Q: Which surface of the target does this binder cover?

A: The binder, a nanobody, covers a loop and neighbouring helices on an inner membrane protein from Alphaproteobacteria, a patch mixing acidic side chains with arginines and leucines. All structures and binding effects here are inferred by computation, not measured.

Q: The target sequence is: MSASTKQDYKMSFSTGGLFHNESLEVARLHLDGEPWEDTILRAMEEGATSLPKSASNRRSLREISNRLLTLTSEERAFLLDEADRSEQQALLWIATCRAYRFIREFAVEVVRDRYLGYQLELPLESFDILLDAKAEWDDGLANLNQSTRLKLRQIMFRIMREAGIVSEDHRIQTAVISTRVRHMIEANNPGELAIFPSVPVEGA

The starting nanobody is: QLQLVESGGGLVQAGGSLRLSCTASGSINVMGWFRQGPGKEREFVAVIVWDSGNTYYVDSVKGRFTISRDNAKNTLYLQMNSLKSEDTAVYYCAAKGTGGQHATYWGKGTRVTVSS

This is the structural model for those sequences.
Amino acid sequence: MSASTKQDYKMSFSTGGLFHNESLEVARLHLDGEPWEDTILRAMEEGATSLPKSASNRRSLREISNRLLTLTSEERAFLLDEADRSEQQALLWIATCRAYRFIREFAVEVVRDRYLGYQLELPLESFDILLDAKAEWDDGLANLNQSTRLKLRQIMFRIMREAGIVSEDHRIQTAVISTRVRHMIEANNPGELAIFPSVPVEGA
Amino acid sequence: QLQLVESGGGLVQAGGSLRLSCTASGSINVMGWFRQGPGKEREFVAVIVWDSGNTYYVDSVKGRFTISRDNAKNTLYLQMNSLKSEDTAVYYCAAKGTGGQHATYWGKGTRVTVSS
């Protein structure tokens, strides 16, 4: 029997969705270079976001901060001051995939693979199939209880719908990524745009 | 575009005091101070939320530094007391504005040297 459980996947995305508006609100409060814990404290004390006061508000702010910290200062500045709503959506999807290895792998290994094979329907069971496959090599995933798995699946599909990756009836969508976003991301992160099913990526 | 102009840096002996100022050209949401010591990364020092006046500090300066603002002059201050050699740095003013000026804007910095 293992003396400890080892986990290669962070699976803390079990609340909310993409948090589009809330992420903009938190990002507006953050001065580049300050600890994100201080940003969260200010957001809570100032009532500066549209999130309700509760324990889940703290959890949501930590989630938003975990995603936003994966963006560079340039990416956050573009998100706030230049990006249109579609570009904001794309950057928040990028941030989410950077923060969560499982979501990134699902986007590439399942969603993109199905899209390129013209299998545009994305069944809910595709989550469970990938999770079970990864759980063979990760005790943390293997030990997730059923209620947690169902919640994670629900939230991941909500994130993908809000990010425009899938439709409301779970059909994989063609993502339109502006030249500005493509340029910014490809300059430092070749191949990262594979998380968008329709975007051509060399070597992906 | 927010423009930020710092002033007030200089040479001071350990245990001394210094007051930094930063004047902003536009409407402020949140404004604060950062510093970069020799060979170090830029680090957070203090921030003030413009409307509420609430202040937040890094632990290493609590009780020694006071951040404040003057709404009429659109000016941020940092009163630095009981200065230590480790406070030697270039101090940068940073701000986020309102109304489409949500990127972090930076001043050019003002040098503070604390001698023993």

Numbering runs sequentially along each chain, without an antibody scheme. What does the binder substitution Y105->R do?

A: Predicted binding is essentially unchanged. Neither tyrosine nor arginine keeps a stable contact with the target here. Binder T104 gains a hydrogen bond to target D32, but the starting design remains the current lead.

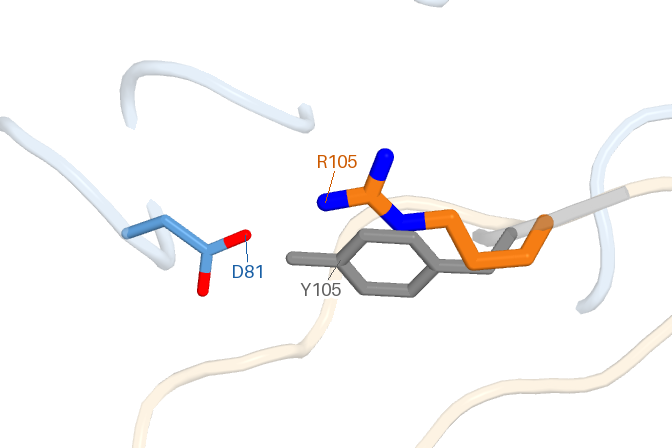
Y105->R with target D81, showing the old side chain in gray, the new one in orange and the target in blue. The close-ups each come from a single predicted structure, whose polar contacts are dashed; some don't hold up in repeat predictions, and the text doesn't count them.

Q: What about Y56->K?

A: The mutant ranks about level and is not kept. Tyrosine lies against target R42 and hydrogen-bonds to E46, whereas lysine touches target L41 and R42 and forms a salt bridge with E45. The new contacts may simply offset the old.

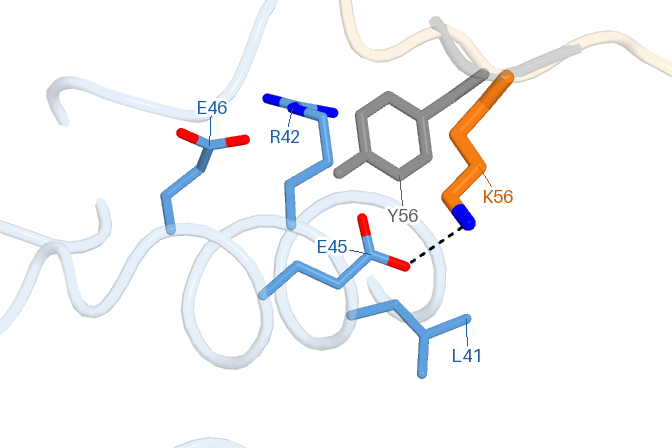
Y56->K with target L41, R42, E45 and E46.

Q: And N54->Y together with K96->V?

A: That is a large predicted loss. In the current lead, binder N54 hydrogen-bonds to target E46, while binder K96 bonds to the backbone of target A27 and H30 and rests against R28 and H30. The mutant cannot be placed reliably on the target. Losing those polar contacts could explain this, but neither substitution can be singled out.

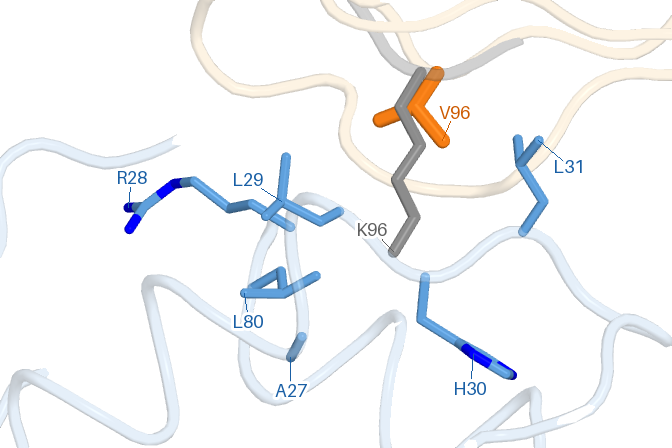
K96->V with target A27 through L31 and L80.

Q: How does Y56->D fare?

A: It roughly ties with the current lead, which stays. Aspartate gives up the tyrosine's contacts and sits near the like charge of target D38, while binder V49 gains contact with target R42. Position 56 seems tolerant, since it accepts either charge.

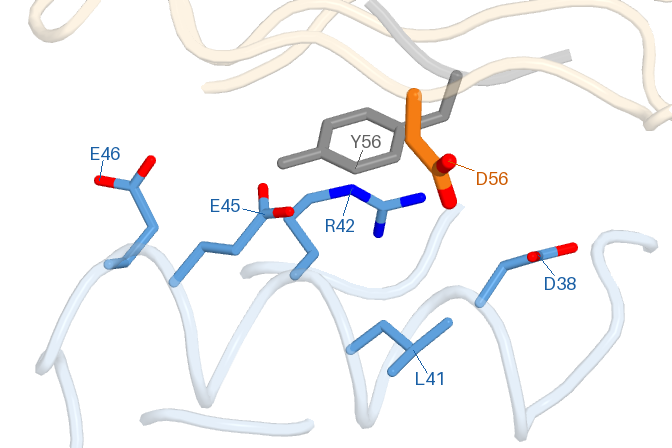
Y56->D with target D38, L41, R42, E45 and E46.

Q: What happens with V30->W and S52->R?

A: Predicted binding is sharply reduced. Beforehand, binder V30 touches target L31, and binder S52 hydrogen-bonds to target E46. Afterwards, no dependable binding arrangement emerges. Both new side chains are much larger, so crowding at either site is plausible.

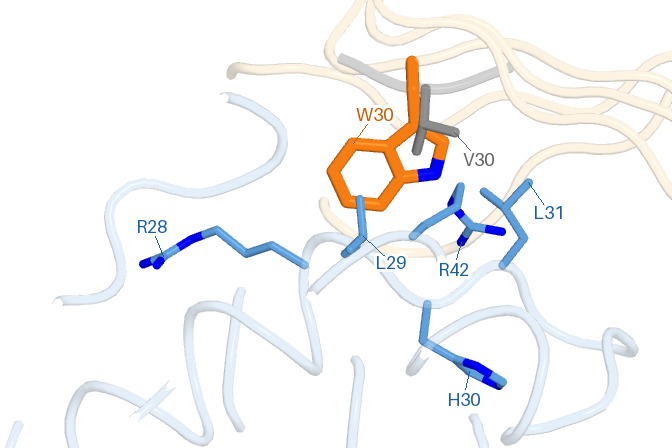
V30->W with target R28 through L31 and R42.

Q: And V49->R with H102->L?

A: This mutant is far inferior by the score. In the current lead, binder V49 touches target E46, and binder H102 lies against target R28 and L80 while its backbone bonds to D81. The mutant's placement is too uncertain to show new contacts or which substitution is responsible.

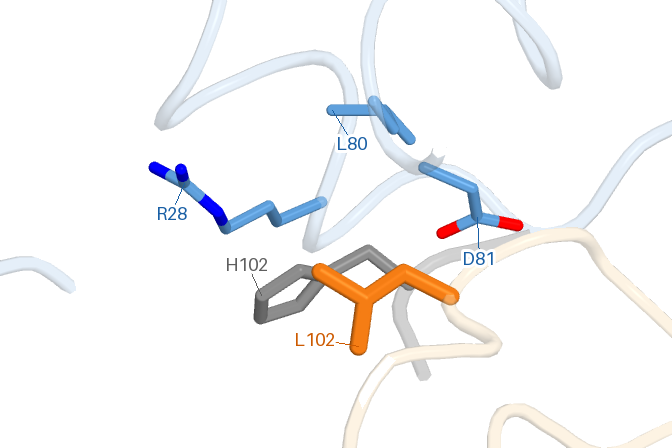
H102->L with target R28, L80 and D81.

Q: What does Y105->V give?

A: There is no appreciable predicted change, so the starting design stays. Valine, like tyrosine, makes no lasting target contact, which suggests that this side chain contributes little.

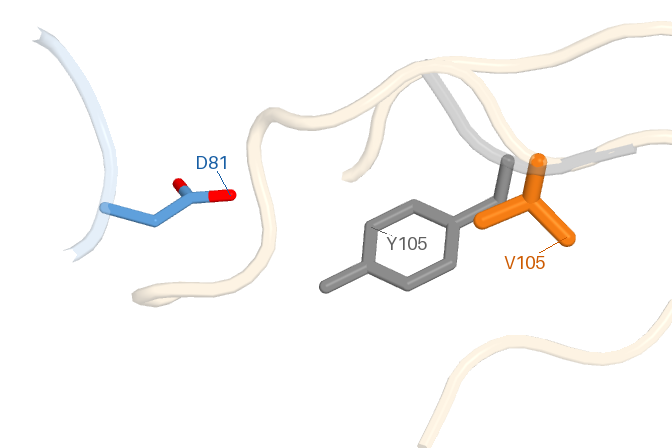
Y105->V with target D81.

Q: How about H102->Y?

A: It ranks higher and becomes the current lead. Tyrosine keeps the histidine's contacts with target R28 and L80 and the backbone hydrogen bond to D81. Its larger ring may cover the arginine and leucine more fully, though the partners themselves do not change.

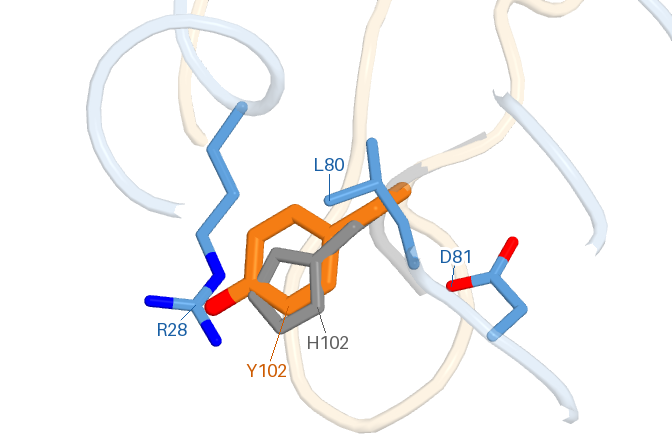
H102->Y with target R28, L80 and D81.

Q: With Y102 in place, what does V49->R do alone?

A: Predicted binding is reduced. Arginine trades the valine's contact with target E46 for a salt bridge to E45 and contact with A48. Binder S52, N54 and Y56 all lose their hydrogen bonds to target E46, the latter two switching to E45. The salt bridge apparently fails to repay the disruption of that network.

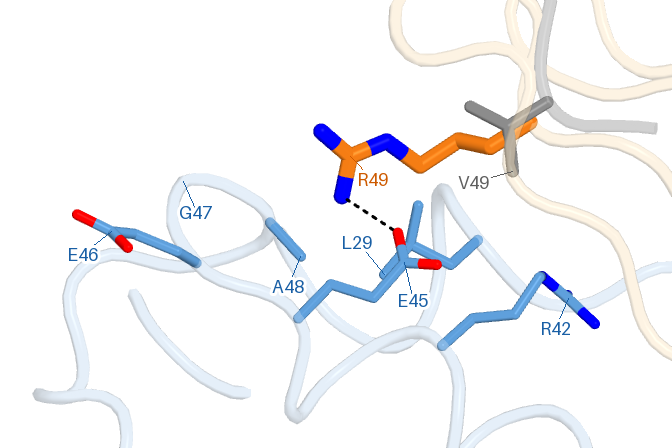
V49->R with target L29, R42 and E45 through A48.

Q: What about Y102->W plus A103->S?

A: The pair ranks lower than the current lead. Tryptophan retains the tyrosine's partners. Serine keeps the backbone bond to target D81 and adds a side-chain bond to it, but loses the alanine's contact with target A77. Binder N29 also loses a hydrogen bond to the backbone of target R28. Either substitution could be the cause; the added bond does not ensure a gain.

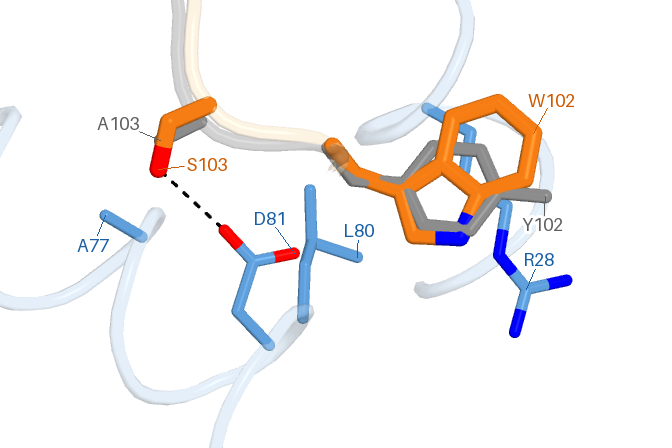
Y102->W and A103->S with target R28, A77, L80 and D81.

Q: And T104->L?

A: The predicted loss is large. Threonine sits against target D32 and hydrogen-bonds to both its backbone and its side chain. With leucine, the complex has no trustworthy predicted geometry. Leucine is bulkier and lacks a hydroxyl, so it probably suits this acidic loop position poorly.

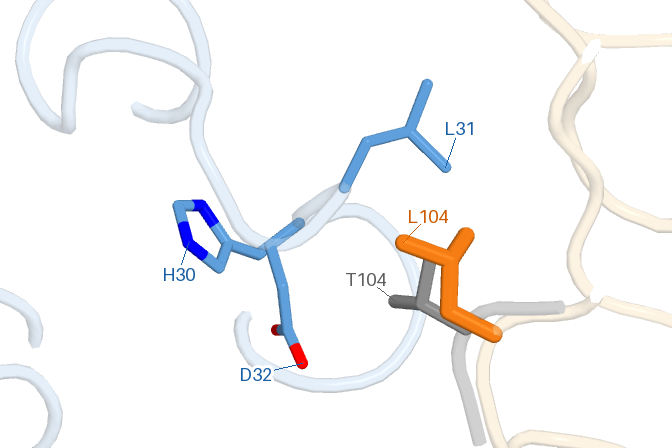
T104->L with target H30, L31 and D32.

Q: What does A103->L do?

A: It ranks far lower. Leucine still touches target A77, but the backbone hydrogen bond from position 103 to target D81 disappears, although binder Y102 gains contact with D81. The extra bulk may push the backbone out of bonding position.

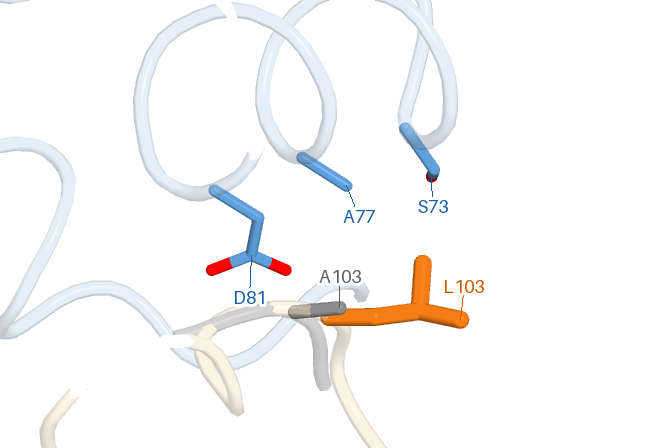
A103->L with target S73, A77 and D81.

Q: How does G99->R compare?

A: It is superior by the score, so R99 joins Y102 in the current lead. Neither glycine nor arginine holds a steady target contact, and binder K96 loses its bond to the backbone of target A27. The contacts do not explain this gain.

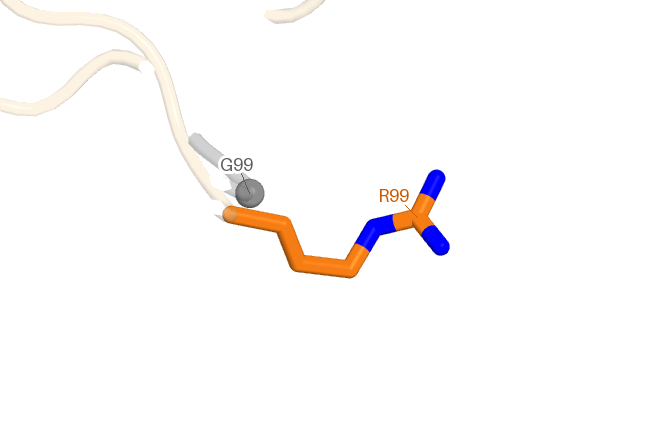
G99->R, with no target residue close enough to be drawn.

Q: And S52->Y?

A: That brings a predicted loss, and serine stays. Tyrosine reaches target G47 and A48 but gives up the hydrogen bond to E46. Binder V49 and N54 also lose their hold on target E46. Contacts gained elsewhere, including a bond from binder N54 to target E45, seem insufficient to compensate.

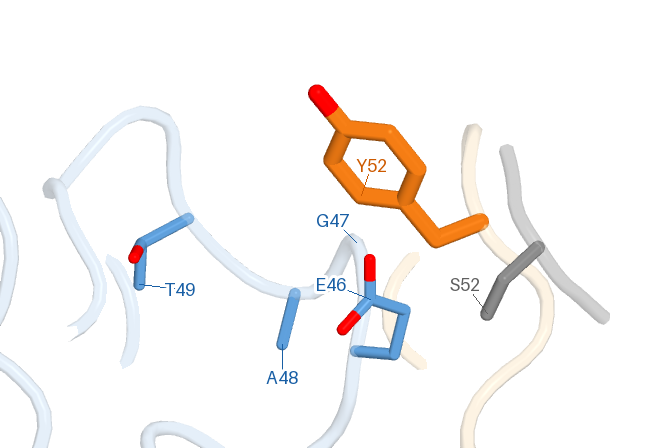
S52->Y with target E46 through T49.

Q: What about V30->L with V49->M?

A: Predicted binding is improved, making this mutant the current lead. Binder L30 still touches target L31, and binder M49 still touches target E46. Binder K96 regains its bond to the backbone of target A27, while binder N29 loses its bond to that of R28. The longer nonpolar side chains may fill space better without disturbing the E46 network, but their separate effects are unknown.

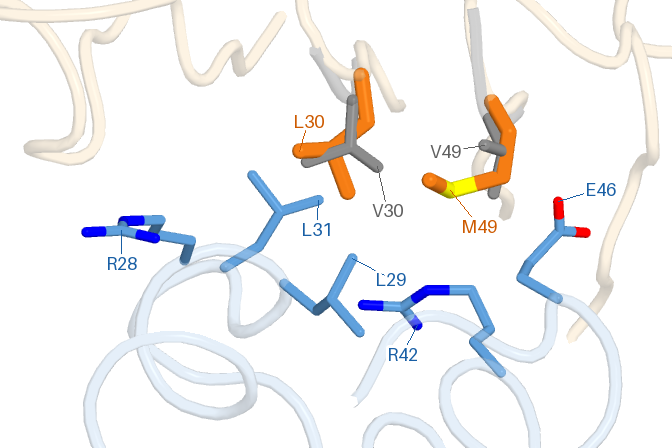
V30->L and V49->M with target R28, L29, L31, R42 and E46.

Q: Which design ranks highest overall?

A: The one carrying V30->L, V49->M, G99->R and H102->Y. It ranks far above the start, and its interface is predicted with confidence.

Its sequence is: QLQLVESGGGLVQAGGSLRLSCTASGSINLMGWFRQGPGKEREFVAVIMWDSGNTYYVDSVKGRFTISRDNAKNTLYLQMNSLKSEDTAVYYCAAKGTRGQYATYWGKGTRVTVSS

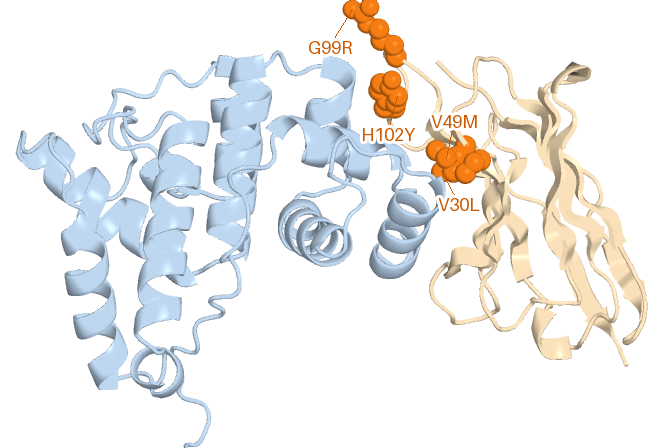
The final complex, with the target pale blue, the binder pale orange and side chains that differ from the start as orange spheres.

Q: So what does this target want from a binder?

A: The predictions favor hydrogen bonds to target E46 from compact polar side chains at binder 52 and 54, with a nonpolar residue at 49. Binder L30, F34, F44 and V47 provide hydrophobic cover for the target loop from L31 to P35. Binder K96 bonds to the target backbone, and the small hydroxyl-bearing T104 suits target D32. Tyrosine is favored at binder 102, against target R28 and L80, and alanine at 103, with both backbones bonded to target D81. Arginine is favored at binder 99 for unclear reasons, while 56 and 105 tolerate the alternatives tried.

The predictions disfavor leucine at binder 103 or 104, arginine at 49 and tyrosine at 52. They suggest adding bulk only where the hydrogen-bond networks around target D32, E46 and D81 survive.